Side-Chain Replacements in a Nanobody Designed Against Peptidase M23

The target was Peptidase M23 from Flavobacterium, possibly a single domain of it: MKKSILLSAVALCFSLSFSSCKNNEEKLKDAQKDMIQAQKKLIKAESESMREYDNFRMKISKKITDNELAIADLKIKAIDGTMSQKQKFNAQVEKLEIKNMELKQTLDAYGTYNADTWDAFKKDIDARTAALEKDFEAINRK

The starting nanobody, numbered sequentially along its chain, was: QVQLVESGGGLVQVGGSLRLSCVVSGSISDSNIYGWYRQAPGKRREMVADILASWFHPYAGSVKGRFTISRDNAKKTSYLQMNNVKPEDTGVYYCRLFGKEEYWGQGTQVTVSS

Predicted starting complex, target first:
């Protein structure tokens, strides 16, 4: 009973007109082609977003690690000066360490990729990274 | 040729624990990152955890505090310790290695039963 519904649809198509049947088949094939192309575009867009997400996290993680190494070097650096000058230097190094730790916490808190928050997150991290780089340049001029 | 082989999947009761392993064979860059992803039926593959640096192991919010990612560089192995599992943790778990190149394992099934 239900099997003949499919046969009836095919038979109805042949009984209408040959031209109408061909036109409907062409529209179906065009719709399938459009769906496949849309799916390909979606898959490509998702892959590009994931690549950008991965690359940014890798870049910032490396920068934070490099900052930790630079801070470790600053902590063992022998500087000339008074006790007050040495204490000021150590306080500046501690401030760099705290800012670098805050970057680590911000990255950890972001979690998984979210397209709605990603651009704002990237902007915030880039700005804080650049500001911290300037702080490193300032301390190293001495 | 690089291959990733997951193991340790199976049936686990709600609230139970399971440890997944991923062994990497072949020559890989030291800069590559170990990760674990999962896919539930009818859902997209999602990140579970990555080892981006020694200090930075990001987790999906749904598993934070329950799952722990780790690695043994000498064995070229990453681990996912799954504690206090929930029914929503059911799915196929994939090991991922990424950086300059990207590799995926074939997956291991985890099924959480009540």
């Amino acid at each position: 009973m239900k099997k003949s519904i499919l046969l009836s649809a095919v038979a109805l198509c042949f009984s209408l007109s040959f031209s109408s049947c061909k036109n409907n088949e062409e529209k179906l094939k065009d719709a399938q082609k459009d769906m496949i192309q849309a799916q390909k575009k979606l898959i490509k867009a998702e892959s590009e977003s994931m690549r950008e997400y991965d690359n940014f996290r890798m870049k910032i993680s490396k920068k934070i690690t490099d900052n930790e190494l630079a801070i470790a070097d600053l902590k063992i650096k022998a500087i000339d000066g008074t006790m007050s000058q040495k204490q000021k230097f150590n306080a500046q190094v501690e401030k760099l360490e705290i800012k670098n730790m805050e970057l680590k916490q911000t990255l950890d808190a972001y979690g998984t990729y979210n397209a709605d928050t990603w651009d704002a997150f990237k902007k915030d991290i880039d700005a804080r990274t650049a500001a911290l780089e300037k702080d490193f340049e300032a301390i190293n001029r001495k | 040729q690089v291959q990733l082989v997951e193991s340790g999947g199976g049936l686990v009761q709600v609230g139970g624990s399971l440890r997944l392993s991923c062994v990497v064979s072949g020559s890989i860059s030291d800069s590559n990152i170990y990760g674990w992803y999962r896919q539930a039926p009818g859902k997209r593959r999602e990140m579970v955890a990555d080892i981006l640096a020694s200090w930075f192991h990001p987790y999906a919010g749904s598993v934070k505090g329950r799952f722990t990612i780790s690695r043994d560089n000498a064995k070229k192995t990453s681990y996912l310790q799954m504690n206090n599992v929930k029914p929503e943790d059911t799915g196929v778990y994939y090991c991922r290695l990424f950086g300059k190149e990207e590799y995926w394992g074939q997956g291991t099934q985890v099924t959480v039963s009540s």

All structures and binding effects described here were predicted by computation, and none was measured in an experiment.

Round 1. The first replacement was Phe98His, in the binder's CDR3. The starting design had no reliable docked position, so no contacts could be assigned to Phe98. Predicted affinity decreased. The histidine variant could not be placed reliably either, which left no structural explanation, and the starting design remained the parent, the best design so far.

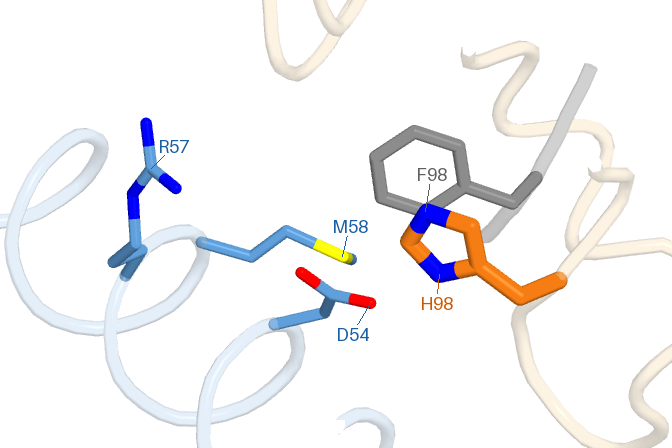
Phe98His near target Asp54, Arg57 and Met58, with the old side chain in gray, the new one in orange and target residues in blue. These views use one predicted model apiece and draw its polar contacts as dashes; the text counts only contacts that most of the models share.

Round 2. Asn32Val exchanged a polar amide in CDR1 for a small, branched hydrophobic side chain. The partners of Asn32, if any, were likewise unknown. Predicted affinity increased, and the variant became the parent. The nanobody could now be placed on the target, yet Val32 made no consistent contact with it. Any benefit was probably indirect, perhaps through the shape of the loop.

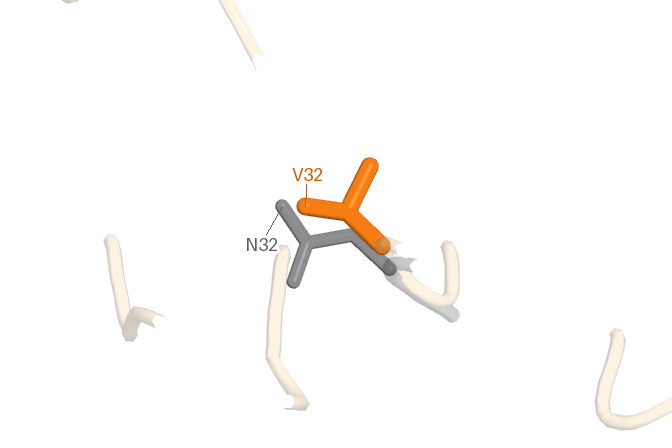
Asn32Val, with no target residue close enough to be drawn.

Round 3. Trp55Asp/Pro58Thr/Tyr59Gly altered CDR2 at three positions. Trp55 had packed against target Ser61, Ile64 and Lys104 and hydrogen-bonded to target Thr65, while Pro58 and Tyr59 had only grazed target Arg57 and Gly111, respectively. Predicted affinity fell sharply, and the parent was kept. The variant had no well-defined binding mode. Trading a broad indole ring for a short, charged side chain was a plausible cause, but the three effects could not be separated.

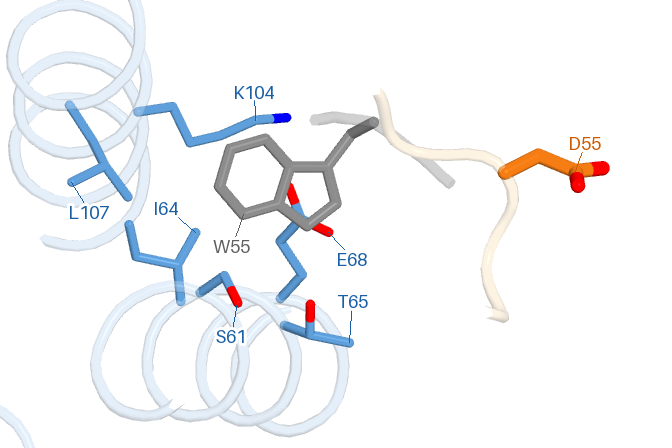
Trp55Asp, overlaid on the parent's pose, with target Ser61, Ile64, Thr65, Glu68, Lys104 and Leu107.

Round 4. Pro58Leu was tested alone, at the CDR2 proline that had lightly touched target Arg57. The result was a large decrease in predicted affinity, and the variant was set aside. It could not be docked with confidence. So faint a contact did not explain the loss; in this parent, the loop may have relied on the backbone restraint that proline provides.

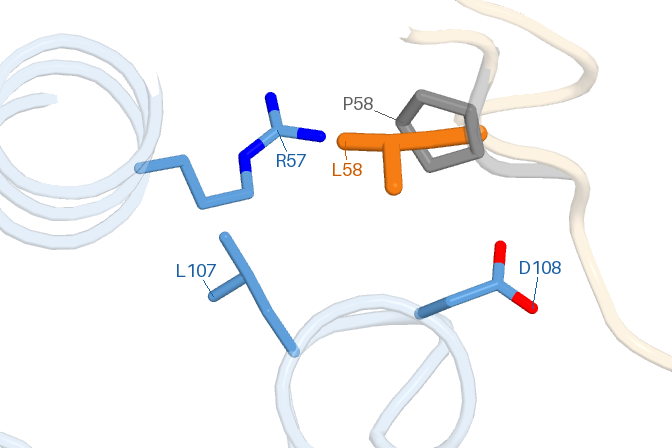
Pro58Leu, overlaid on the parent's pose, with target Arg57, Leu107 and Asp108.

Round 5. Gly99Leu added a hydrophobic side chain to CDR3, where the glycine had just reached target Met58. Predicted affinity dropped steeply, so Gly99 stayed. No dependable pose emerged. Although leucine can pack well against methionine, this position may have lacked room for a side chain or required a backbone conformation that glycine adopts most easily.

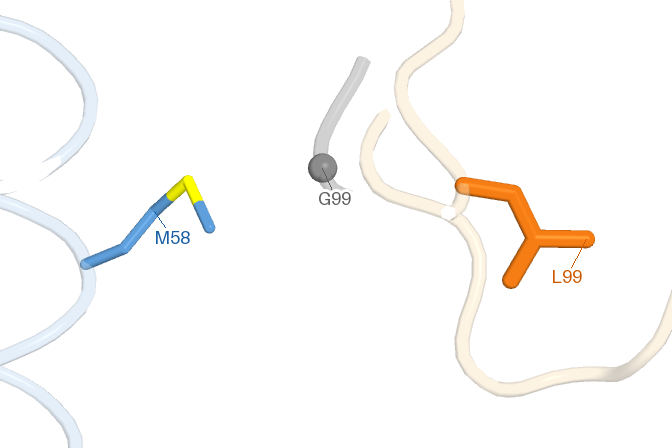
Gly99Leu, overlaid on the parent's pose, with target Met58.

Round 6. Asp50Thr put a neutral hydroxyl group in place of a CDR2 carboxylate that had formed a salt bridge with target Arg57. The parent was retained after a large decrease in predicted affinity. The variant's placement was uncertain. Threonine can form hydrogen bonds but cannot balance an arginine's charge, so the missing ion pair was the likely reason.

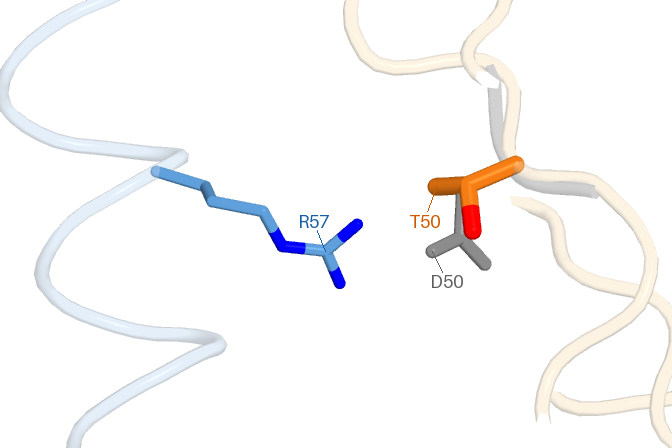
Asp50Thr, overlaid on the parent's pose, with target Arg57.

Round 7. Asp50Phe offered an aromatic ring at the same position, again replacing the binder's salt-bridge partner for target Arg57. Predicted affinity decreased greatly, and Asp50 was kept. No convincing complex was found. Aromatic rings can stack against arginine, but the similar results with threonine and phenylalanine suggested that negative charge mattered here.

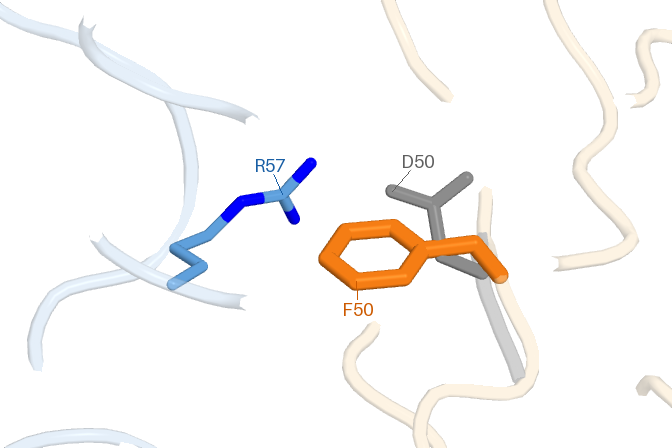
Asp50Phe, overlaid on the parent's pose, with target Arg57.

Round 8. Gly99Arg introduced a long, positively charged side chain where the binder's glycine had brushed target Met58. A steep decrease in predicted affinity followed, leaving the parent unchanged. The pose was again unreliable. Since leucine had fared similarly, the presence of a side chain seemed a better explanation than its charge.

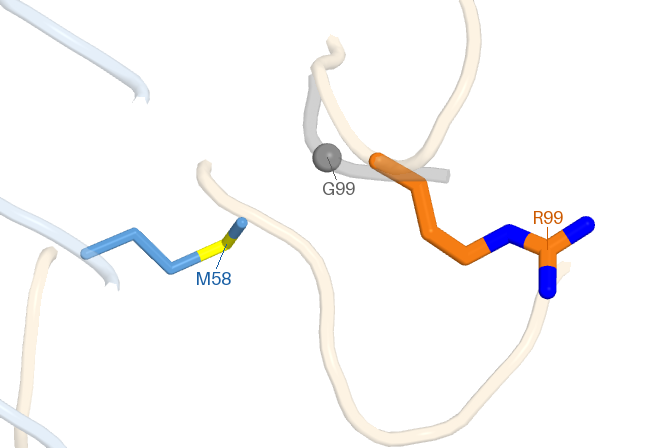
Gly99Arg beside target Met58.

Round 9. Phe56Leu/His57Thr/Gly99Ser combined two CDR2 replacements with one in CDR3. Phe56 had rested against target Leu107 and Asp108, His57 had made no persistent contact, and Gly99 had lain at the edge of target Met58. Predicted affinity was far lower, and none of the three was carried forward. The variant had no clear position on the target. Reduced packing at binder position 56 or the loss of glycine could have contributed, but neither was isolated.

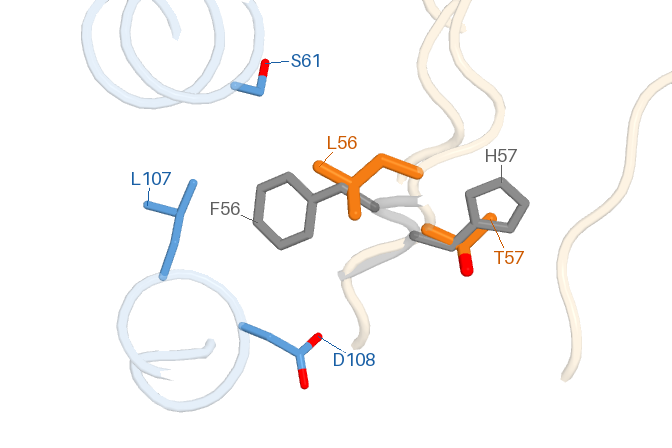
Phe56Leu and His57Thr, overlaid on the parent's pose, with target Ser61, Leu107 and Asp108.

Round 10. Phe98Gly removed a CDR3 ring that, in the current parent, had packed against target Asp54 and Met58. Predicted affinity increased, making this variant the new parent. Gly98 only skimmed target Asp54, but contacts appeared elsewhere: binder Ile33 packed against target Asp54, framework Met47 against target Gly111, and binder Leu52 against target Met58. The ring may have kept the nanobody from settling against the helix, an obstacle that histidine would not have removed in round 1.

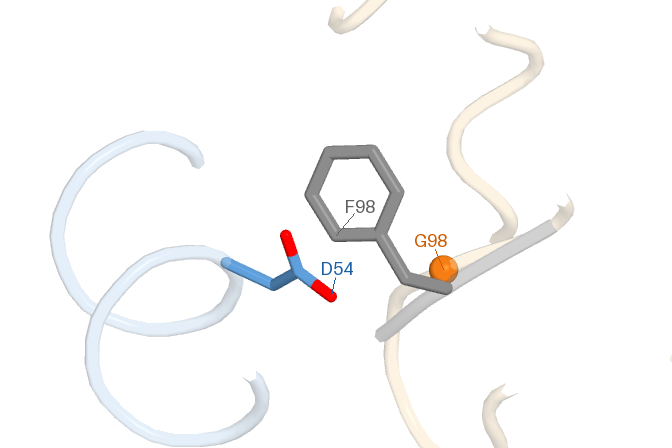
Phe98Gly beside target Asp54, with the old binder overlaid on the new pose.

Round 11. Gly99Ser placed a small polar side chain next to the binder's new Gly98. In this parent, the backbone of Gly99 had formed a hydrogen bond with target Asp54. Predicted affinity decreased sharply, and the replacement was discarded. No trustworthy pose remained. Serine has the same backbone hydrogen-bonding groups, so even its modest side chain probably crowded the site or changed the turn of the loop.

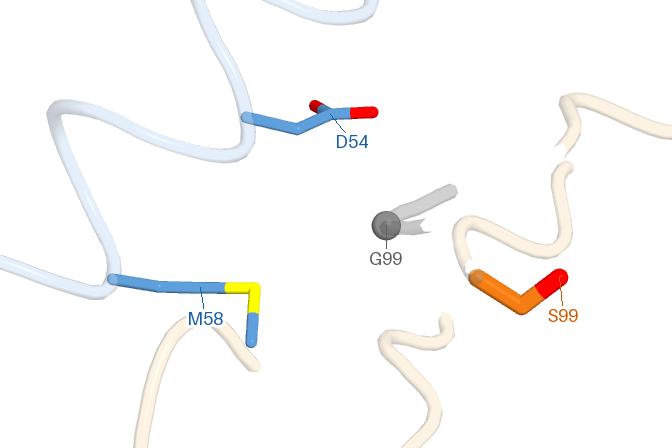
Gly99Ser, overlaid on the parent's pose, with target Asp54 and Met58.

Round 12. Arg96Gln neutralized a CDR3 residue with mixed surroundings. Arg96 had formed a salt bridge with target Asp54 but had also lain near the like charge of target Arg57. The change brought a large decrease in predicted affinity, and the parent stood. The variant could not be positioned reliably. The attraction to the aspartate apparently outweighed any repulsion between the arginines.

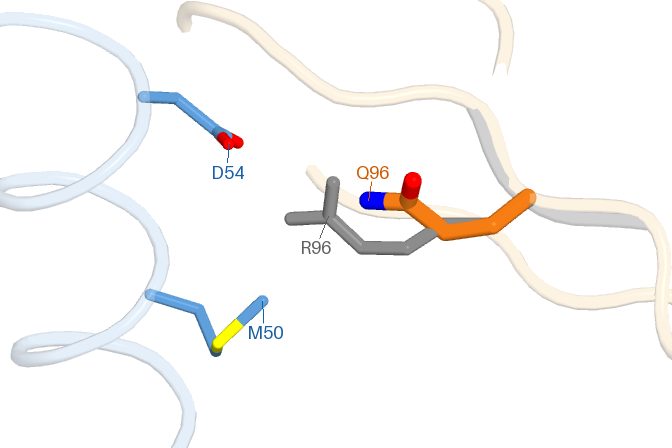
Arg96Gln, overlaid on the parent's pose, with target Met50 and Asp54.

Round 13. Ser31Thr/Arg96Ala/Gly99His changed CDR1 and CDR3 together. Ser31 had made marginal contact with target Met58, while Arg96 and Gly99 had held target Asp54 through a salt bridge and a backbone hydrogen bond. Predicted affinity fell far below that of the parent, which was kept. The binding mode was undefined. Earlier single replacements at binder positions 96 and 99 made both likely contributors, and the effect of Ser31Thr remained unknown.

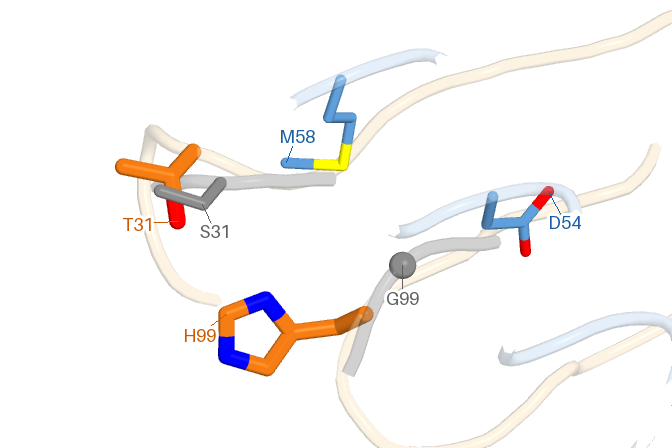
Gly99His and Ser31Thr, overlaid on the parent's pose, with target Asp54 and Met58.

Round 14. Ser31Val/Phe56Leu/Gly99Tyr made one replacement in each CDR. Ser31 had grazed target Met58, Phe56 had packed against target Ser61, Leu107 and Asp108, and the Gly99 backbone had bonded to target Asp54. There was a large decrease in predicted affinity, and the variant was dropped. It gave no credible pose. Losing Gly99 could have been enough, so the round revealed little about the other two replacements.

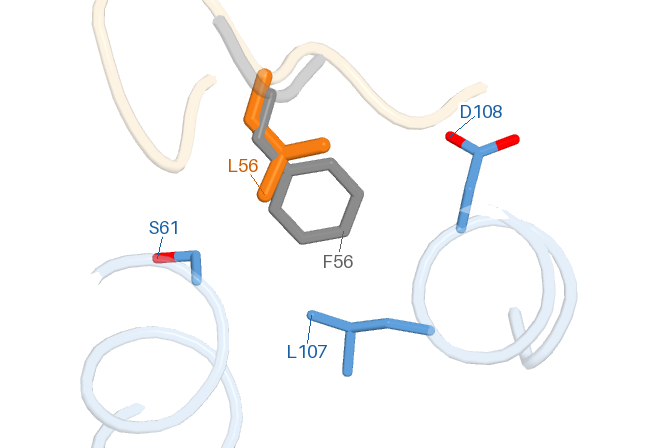
Phe56Leu, overlaid on the parent's pose, with target Ser61, Leu107 and Asp108.

Round 15. Tyr34Met/Pro58Leu/Glu101Gly also spanned all three CDRs. Neither Tyr34 nor Glu101 had contacted the target consistently, and Pro58 had lightly touched target Arg57 and Asp108. Predicted affinity increased, and all three replacements were retained. Met34 and Gly101 made no lasting contacts, but Leu58 packed against target Leu107 and Asp108. Binder Phe56 gave up its packing on target Asp108 and gained target Ile64 and Lys104, while the backbone of binder Tyr59 formed a hydrogen bond to target Asp108. Hydrophobic contact between the two leucines may have helped, although no single replacement could be credited. Pro58Leu had lowered predicted affinity in round 4, so its effect probably depended on Gly98, the two accompanying replacements, or both.

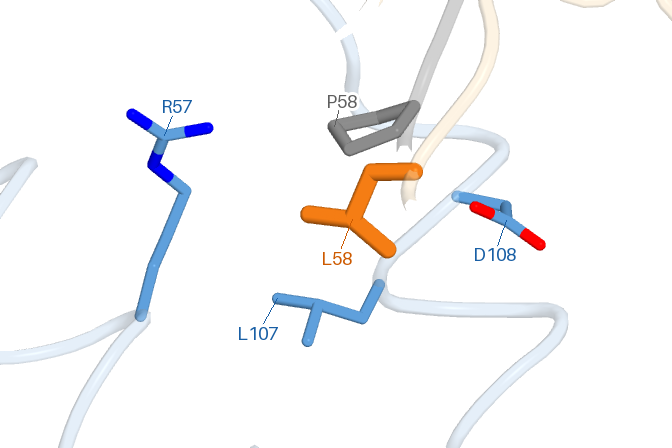
Pro58Leu with target Arg57, Leu107 and Asp108.

The best design overall carried Asn32Val/Tyr34Met/Pro58Leu/Phe98Gly/Glu101Gly. Its predicted affinity was far higher than that of the starting design, though its interface was modelled with only moderate confidence.

Its sequence was: QVQLVESGGGLVQVGGSLRLSCVVSGSISDSVIMGWYRQAPGKRREMVADILASWFHLYAGSVKGRFTISRDNAKKTSYLQMNNVKPEDTGVYYCRLGGKGEYWGQGTQVTVSS

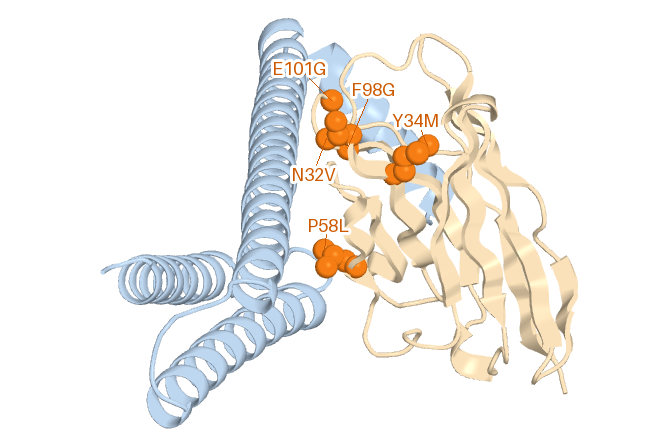
The final complex, with the target in pale blue, the binder in pale orange and side chains that differ from the start as orange spheres.

On this largely helical site, the predictions favored complementary charges: an acidic residue at binder position 50 for target Arg57, and a basic one at binder position 96 for target Asp54. Framework Lys64 added a salt bridge to target Asp108, though it was never varied.

The favored packing came mostly from hydrophobic side chains. Binder Ile33 and Leu52 covered target Met58, Phe56 lay against target Ser61, Ile64, Lys104 and Leu107, Leu58 also met target Leu107, and framework Met47 reached target Gly111 and Thr112. Hydrogen bonds ran from the side of binder Ser54 to target Ser61, and backbone bonds linked binder His57, Tyr59 and Gly99 to target Lys104, Asp108 and Asp54, respectively. Most of these positions were never tested individually.

The predictions also favored glycine at binder positions 98 and 99, and valine over asparagine at position 32. They argued against neutralizing Asp50 or Arg96, keeping a ring at position 98, adding any of the tested side chains at position 99, or introducing Leu58 without the changes that surrounded it in the best design.